# Antibody Fv design against a Paenibacillus DUF2642 domain-containing protein

Target, a DUF2642 domain-containing protein from Paenibacillus: MSKNSSSGSRSSGNRSGGGNVQSILSQIGVGTPNIRIRTIGTEHTGVYLGITDGSAIINENGVPRYIKLSKITAVEVGV

Starting Fv, numbered sequentially along VH and along VL: VH: EVQLVQSGAEVKKPGASVKVSCKASGYSNTIAHFYWVRQAPGQGLEWIGEIFYLNGKTNFNEKFKSRATLTVDTSTSTAYLELSSLRSEDTAVYYCARHGKELYWGQGTLVTVSS VL: DIQMTQSPSSLSASVGDRVTITCKASQNIFDALAWFQQKPGKAPKGLIYSANKLYSGVPSRFSGSGSGTDFTLTISSLQPEDFATYYCQQQFTVPKTFGQGTKVEIK

Modelled complex:
Amino acid sequence: MSKNSSSGSRSSGNRSGGGNVQSILSQIGVGTPNIRIRTIGTEHTGVYLGITDGSAIINENGVPRYIKLSKITAVEVGV
Amino acid sequence: EVQLVQSGAEVKKPGASVKVSCKASGYSNTIAHFYWVRQAPGQGLEWIGEIFYLNGKTNFNEKFKSRATLTVDTSTSTAYLELSSLRSEDTAVYYCARHGKELYWGQGTLVTVSS
Amino acid sequence: DIQMTQSPSSLSASVGDRVTITCKASQNIFDALAWFQQKPGKAPKGLIYSANKLYSGVPSRFSGSGSGTDFTLTISSLQPEDFATYYCQQQFTVPKTFGQGTKVEIK
């Protein structure tokens, strides 16, 4: 069972994939490897470093990649 | 609420293997990611490796990769650490942890390796 | 492997004191730093992740700061239940190494 109590205070107000993406990403522990984040035309795979200023962060081979939540089309776990 | 309950203490001889279980209850299978840490008596924490519940993908600390096996039994919601070719320096408390938005720990399993 | 060095190795303080523990990474880990509390005979407990974010249920007297290589855990007003050993852990890359620990004793 997820420990996500009803604390999703910043997830409302956007009916597109952005709010749903943030909710999904919040279930991934910071430091989890083997996470792929896809956008239209690109993807990044690595260690999930959390969300800062509307972007998800992936350490991809030593390079932190900042990916706007509004651009994310898929999140894959265990790749 | 997630609870992790580990198997009981073990006493082993050098060269043997040990298999420690970690059973999750209250578990959500939305995202499941487990890792293992050990702590030798009077020492700090040492990261061993991790496993993804849904597809069994693993990553290891290279120190343990040749001797450690991580598995999951989805029918019983149980993760396992097996460590082979045991040595006296493997004497430690072994902890499992479930890593997600929150971090939950098992109670620890003492493994004693003595000649 | 990224080495994590904590300071001090141990300290004694009185109830109500402000306690500061530092952690230094051997290379840039950005903000991928967690802090754990462990009491004797118990499993570790997560306190802080991403350098400064508290896990659910962690008292607000605990705070974290820093980025890059230098990080600090602060207990603003030490309580009797804060007697424990504290560990930092980098979560930037595998293996997710821990610092050696800082033992906090209440006078």

All structures and outcomes here come from computation, and none has been measured by experiment.

Trial 1. With VH N55D and VL S50A, the Fv is predicted to bind far worse than the starting design, which remains the current lead. VH Asn55 hydrogen bonds to the backbone of target Gly78, while VL Ser50 only grazes target Val30 and Leu49. The variant cannot be placed reliably on the target. Asp lacks the donor group of Asn and may break that bond, but either edit could be responsible.

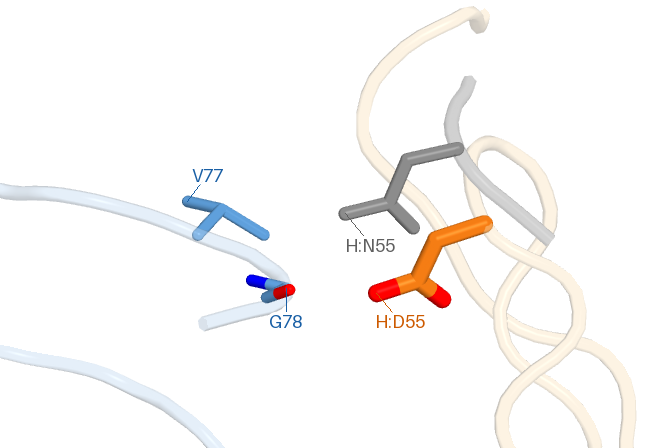
VH N55D beside target Val77 and Gly78, with the old side chain in gray, the new one in orange and target residues in blue. Each close-up shows one of several predicted models, with close polar atoms joined by dashes; some don't hold up in repeat predictions, and the text doesn't count them.

Trial 2. VH S28W and VL F92L leave predicted binding about the same and are not kept. VH position 28 has no stable contact as Ser or Trp. VL Phe92 packs against target Leu49, Asn59 and Gly62 and hydrogen bonds to Asn59 through its backbone, whereas Leu retains only the Asn59 packing. The pose shifts, and VH Ile31 leaves target Gln27 and Ile28. The contacts do not explain why these losses cost nothing overall.

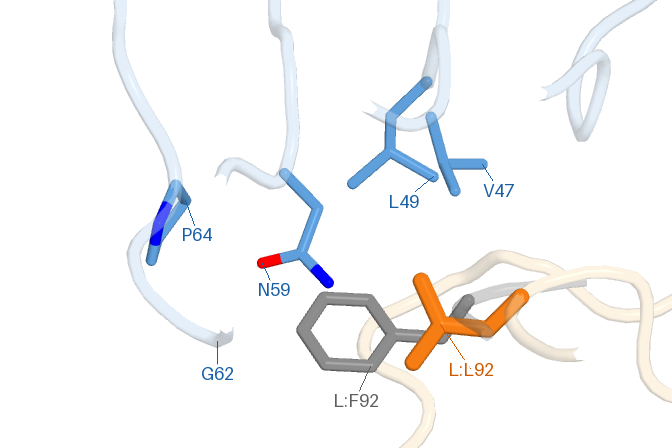
VL F92L with target Val47, Leu49, Asn59, Gly62 and Pro64.

Trial 3. The pair VH G100I and VL F92M is predicted to bind far worse and is dropped. VH Gly100, in CDR-H3, lies just within reach of target Gln27, Ile28 and Gly29, where a branched side chain may not fit. Met also replaces the flat VL Phe92 ring with a flexible chain. No dependable pose emerges, so neither explanation can be checked.

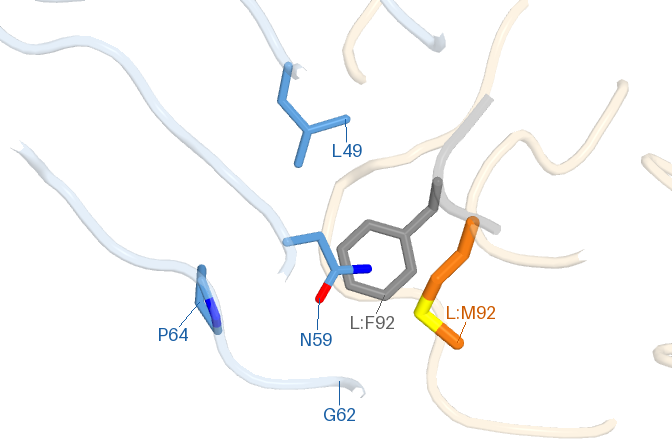
VL F92M with target Leu49, Asn59, Gly62 and Pro64.

Trial 4. VH S28N with VL Y49D is predicted to bind worse, and the current lead stands. VH Ser28 makes no lasting contact, but the framework residue VL Tyr49 rests against target Val30. A short, charged Asp is a poor partner for valine, which makes it the likelier cause, although the variant's pose is too uncertain to show this.

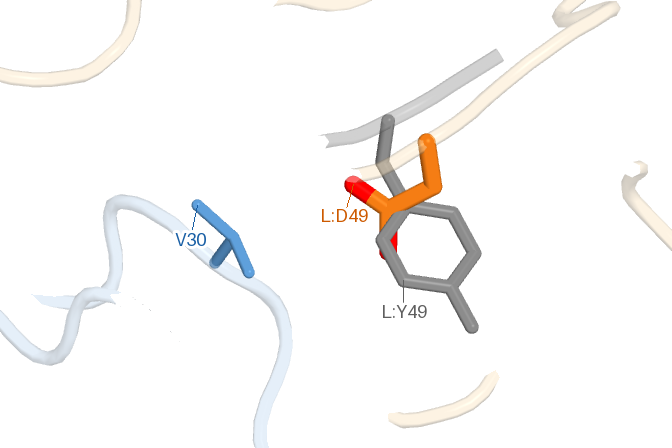
VL Y49D beside target Val30.

Trial 5. VH F52Y alone makes no real difference to predicted binding and is not adopted. VH Phe52, in CDR-H2, lies against target Thr32, Pro33, Asn34, Val77 and Gly78. Tyr keeps four of these partners and trades packing on Pro33 for a hydrogen bond to its backbone. The new bond may only repay the lost packing and the cost of taking a hydroxyl out of water.

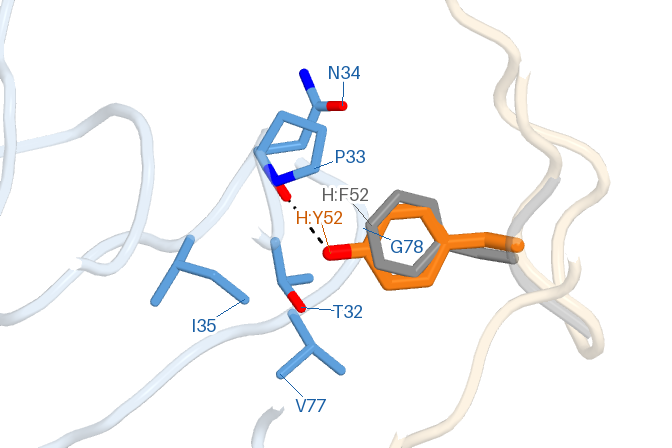
VH F52Y among target Thr32, Pro33, Asn34, Ile35, Val77 and Gly78.

Trial 6. VL Q91F and VL V94T together are predicted to bind far better, and both enter the current lead. VL Gln91, in CDR-L3, only brushes target Val30, Gly31, Val47 and Leu49, while Phe packs against Val30, Gly31 and Leu49. VL Val94 has no stable contact, and Thr just reaches target Pro33. A ring covering a nonpolar patch is the more plausible source of the gain, but the edits are not separated.

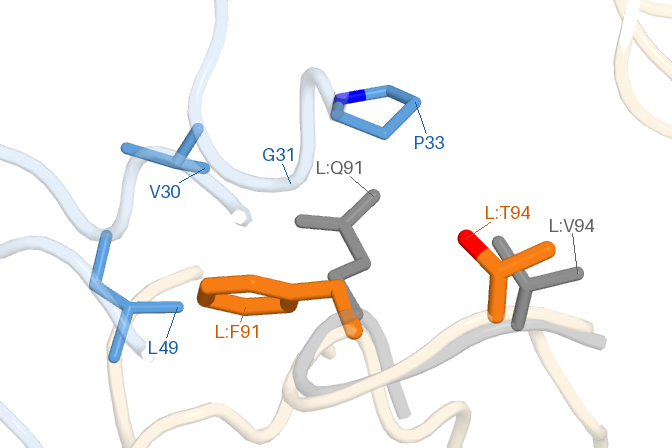
VL Q91F and V94T with target Val30, Gly31, Pro33 and Leu49.

Trial 7. Combining VH F52Y with the reversion VL F91Q gives a design predicted to bind worse, so neither is kept. VL Gln91 again makes only glancing contact with the patch around target Val30. VH Tyr52 bonds to the target Pro33 backbone but now packs only against Thr32 and Gly78. Since F52Y was neutral in trial 5, losing the VL Phe91 ring probably matters, though the thinner Tyr packing may contribute.

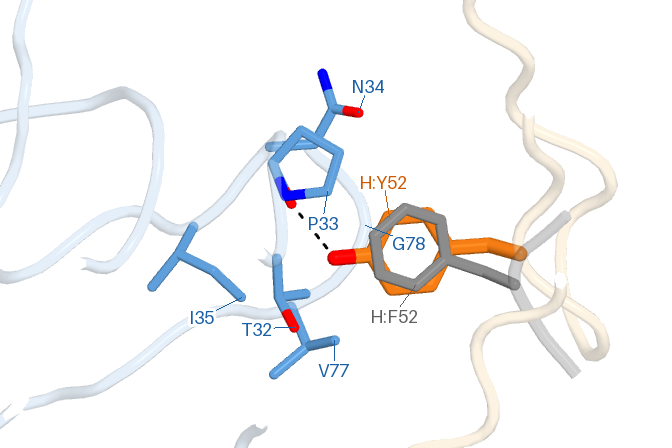
VH F52Y with target Thr32, Pro33, Asn34, Ile35, Val77 and Gly78.

Trial 8. The Fv carrying VL F30Y and VL Y49D is predicted to bind worse and is set aside. VL position 30, in CDR-L1, packs against target Pro64 with either ring. VL Asp49, however, hardly reaches the target Val30 that Tyr covered. Together with trial 4, this suggests that a small acid is unsuitable here, although Y49D is never tested alone.

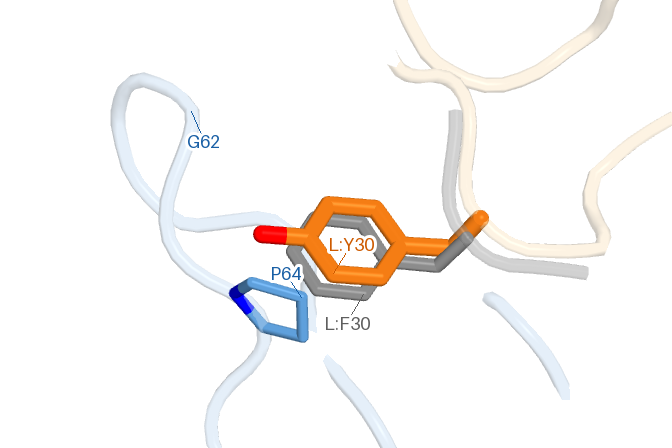
VL F30Y near target Gly62 and Pro64.

Trial 9. VH I31L is predicted to bind better and joins the current lead. VH Ile31, in CDR-H1, packs against target Gln27, Ile28 and Val77 at this stage, and Leu keeps Gln27 and Val77. Leu branches farther from the backbone and may sit more comfortably, but the contacts alone do not account for the gain.

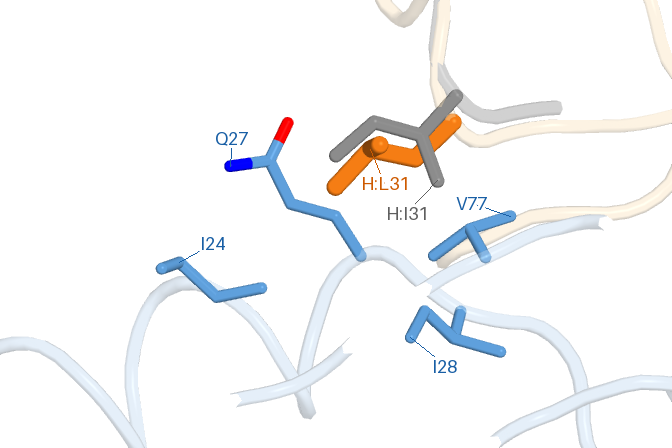
VH I31L with target Ile24, Gln27, Ile28 and Val77.

Trial 10. Predicted binding is worse with VH N29Y and VH G100I, and both are discarded. In the current lead, VH Asn29 packs against target Gln27 and hydrogen bonds to its backbone. Tyr keeps the packing without the bond. VH Ile100 gains nothing from its bulk, grazing only Gln27 where Gly also grazed target Ile28 and Gly29. Either the lost bond or a disturbed CDR-H3 could explain the decline.

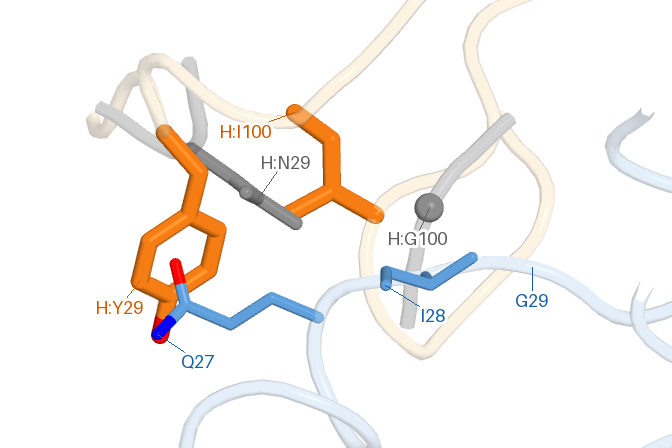
VH N29Y and G100I beside target Gln27, Ile28 and Gly29.

Trial 11. VH F52Y, paired with VH H99Q, is predicted to bind worse and leaves the current lead unchanged. VH Tyr52 again bonds to the target Pro33 backbone while giving up packing on Pro33, Asn34 and Val77. VH His99 lies against target Gly29 and Val30, and Gln holds only Gly29. Both edits reduce packing, so they may share the cost.

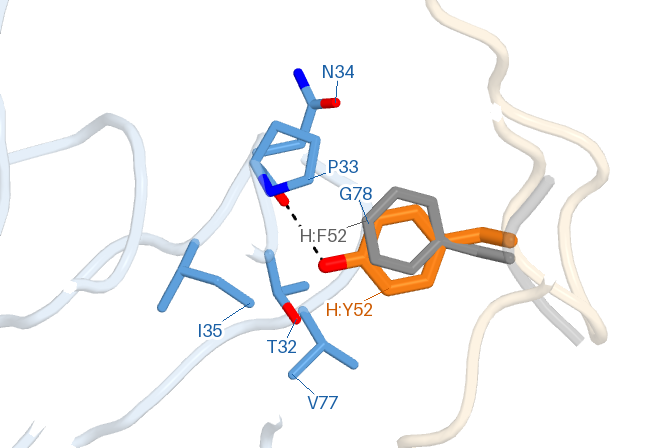
VH F52Y shown with target Thr32, Pro33, Asn34, Ile35, Val77 and Gly78.

Trial 12. VL F91Y is predicted to bind about as well as the current lead, which keeps Phe. Both rings pack against target Val30, Gly31 and Leu49, and the hydroxyl adds no bond to the target. The shared aromatic ring appears to be what this patch needs.

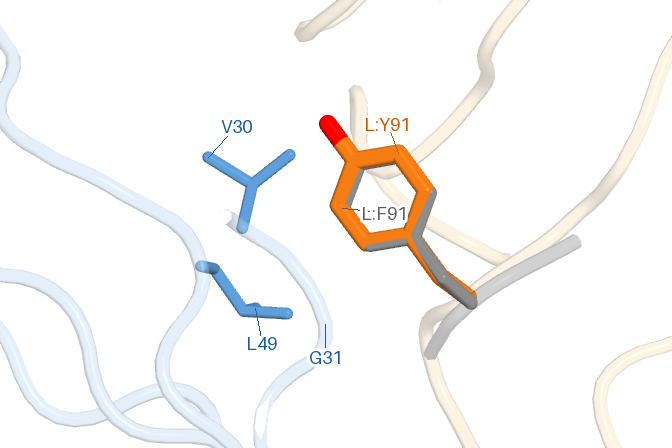
VL F91Y against target Val30, Gly31 and Leu49.

Trial 13. With VH N59M and VL K96A, the design is predicted to bind worse and is not retained. VH Asn59 hydrogen bonds to target Asn34, whereas Met packs against target Pro33. VL Lys96 lies along target Gly31 and bonds to its backbone, and Ala loses both interactions. The pose moves, bringing VH Leu31 onto target Ile24. The new nonpolar contacts apparently fail to replace the polar anchors.

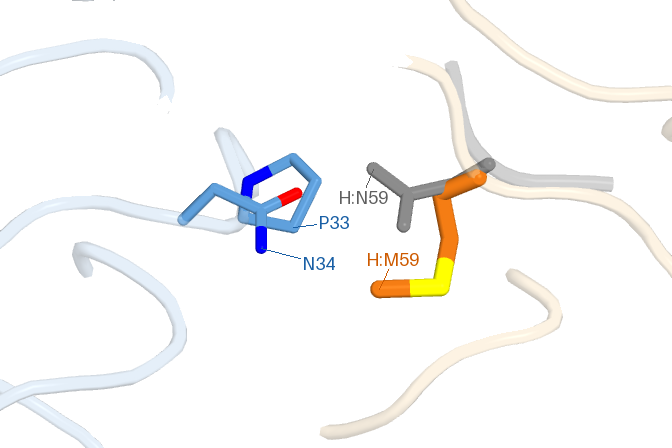
VH N59M near target Pro33 and Asn34.

Trial 14. The single edit VL F92T is predicted to bind far worse, so Phe stays. Thr keeps the backbone bond to target Asn59 and adds a second bond to it, but loses the packing on target Leu49, Asn59 and Gly62. Elsewhere, VH Gly100 gains a backbone bond to target Gly29, while VH His99 leaves target Val30, VL Lys53 loses its bond to the target Ile51 backbone, and VL Lys96 stops packing against target Gly31. As Leu was tolerated in trial 2, nonpolar bulk seems more valuable here than an extra hydrogen bond.

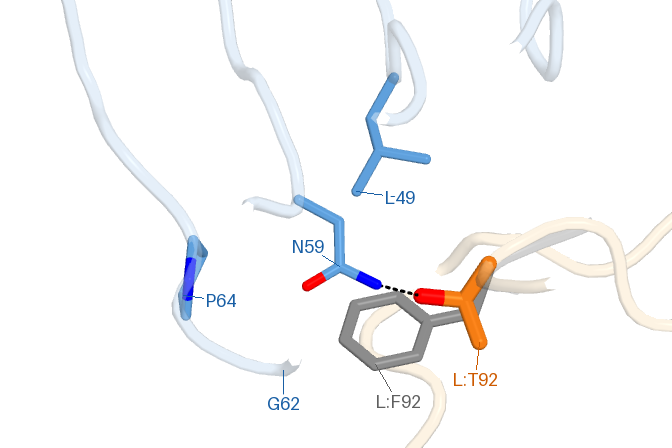
VL F92T with target Leu49, Asn59, Gly62 and Pro64.

Trial 15. VH K57R plus VL P95L is predicted to bind better and becomes the current lead. VH Lys57 packs against target Asn34, while Arg lies against target Gly78 and hydrogen bonds to the backbone of Val79, the last residue shown. Its long reach and guanidinium donors plausibly suit this chain end. VL position 95 has no stable contact either way, but its neighbor Thr94 now packs against target Pro33. Removing the proline may reshape CDR-L3, so both edits could contribute.

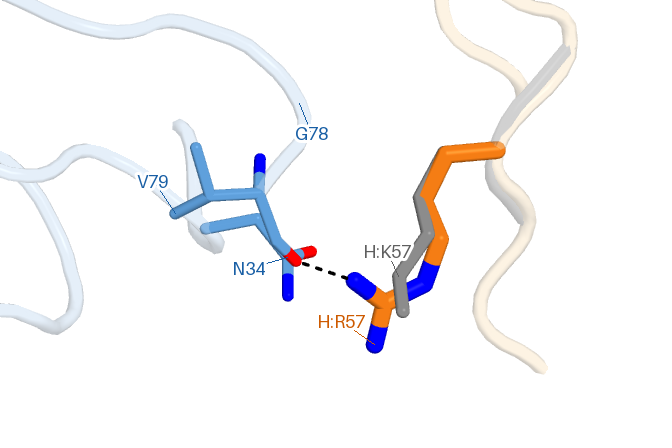
VH K57R with target Asn34, Gly78 and Val79, the old binder superimposed on the new pose.

Trial 16. The neighboring edits VL F92Y and VL T93S are predicted to bind worse and are not carried forward. VL Tyr92 preserves the contacts with target Leu49 and Asn59 but swaps packing on Gly62 for a bond to its backbone. VL position 93 skims target Val47 and Asn59 as either Thr or Ser, and VH Leu31 loses the packing on target Ile28 that it has in the current lead. The new bond may not offset the lost packing, though the cause is unclear.

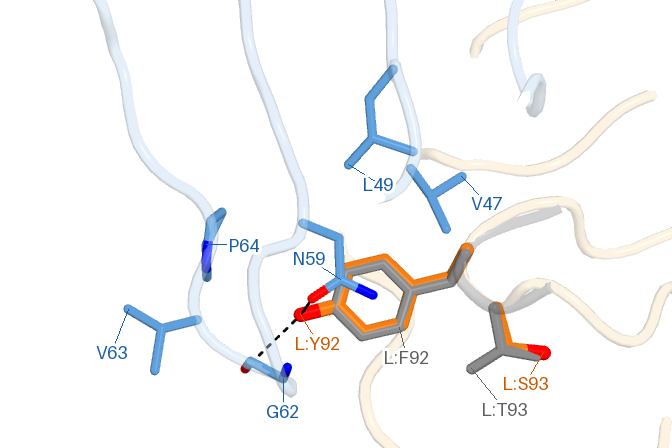
VL F92Y and T93S with target Val47, Leu49, Asn59, Gly62, Val63 and Pro64.

Trial 17. VH R57L and VL K96D yield an Fv predicted to bind far worse, and the current lead holds. VH Leu57 packs against target Asn34 and Gly78 but cannot bond to Val79. VL Asp96 loses hold of target Gly31, and VH Asn29 loses packing and a bond with target Gln27. Removing two positively charged donors to the target backbone probably drives the loss, with their shares unknown.

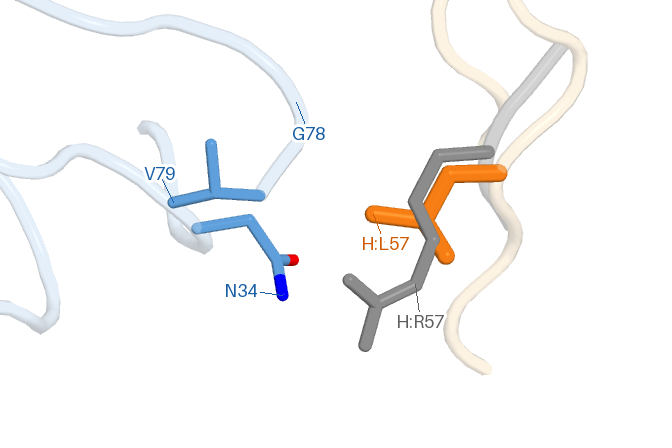
VH R57L beside target Asn34, Gly78 and Val79.

Trial 18. Predicted binding is worse for VH K101L with VL T94L, and neither is kept. VH Leu101 packs against target Ser26 and Gln27, which Lys only brushed, and VL Leu94 meets target Pro33 as Thr did. Meanwhile, VH Asn29 loses a bond to Gln27 and VH Leu31 leaves target Ile28. Leucine on this polar stretch of helix may displace more useful CDR-H1 contacts, though the VL edit could also be involved.

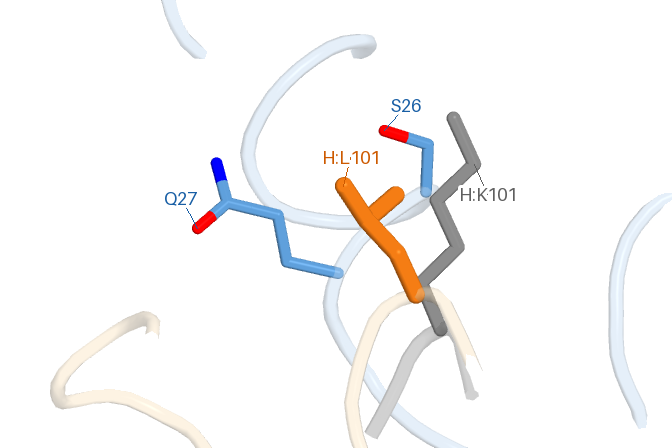
VH K101L against target Ser26 and Gln27.

The best design overall is the one from trial 15. It carries VH I31L and K57R with VL Q91F, V94T and P95L, has a confidently modelled interface, and is predicted to bind far better than the start.

Final Fv: VH: EVQLVQSGAEVKKPGASVKVSCKASGYSNTLAHFYWVRQAPGQGLEWIGEIFYLNGRTNFNEKFKSRATLTVDTSTSTAYLELSSLRSEDTAVYYCARHGKELYWGQGTLVTVSS VL: DIQMTQSPSSLSASVGDRVTITCKASQNIFDALAWFQQKPGKAPKGLIYSANKLYSGVPSRFSGSGSGTDFTLTISSLQPEDFATYYCQQFFTTLKTFGQGTKVEIK

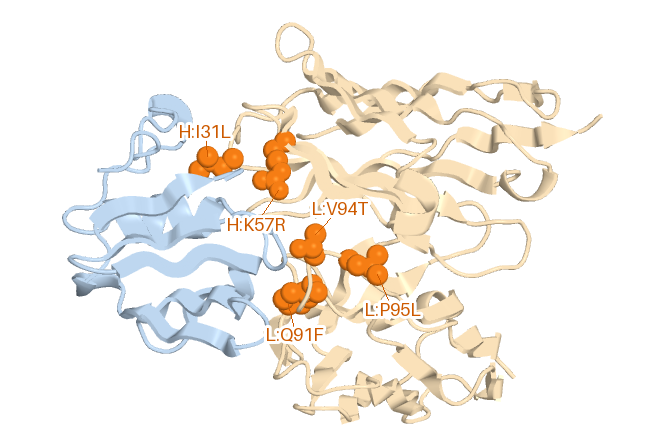
The final complex, with the target in pale blue, the binder in pale orange and side chains that differ from the start as orange spheres.

Against this target, the predictions favor rings over the patch formed by Val30, Gly31 and Leu49 and its surroundings: Phe or Tyr at VL 91, Phe at VL 92, Tyr at VL 49 and His at VH 99. They also favor keeping Phe at VH 52 across target Thr32 to Asn34, Val77 and Gly78, and Leu over Ile at VH 31 beside target Gln27.

Around this packing, the favored design places hydrogen bond donors, mostly on exposed target backbone: VH Asn29 at Gln27, VH Asn55 at Gly78, VH Arg57 at Val79 and VL Lys96 at Gly31, with VH Asn59 meeting target Asn34. The predictions argue against a small polar residue at VL 92 and, on the weaker evidence of paired edits, against Asp at VL 49, VL 96 or VH 55, bulk at VH 100, and nonpolar replacements for the donors. Trading packing for an extra hydrogen bond at VH 52 or VL 92 brings no predicted gain.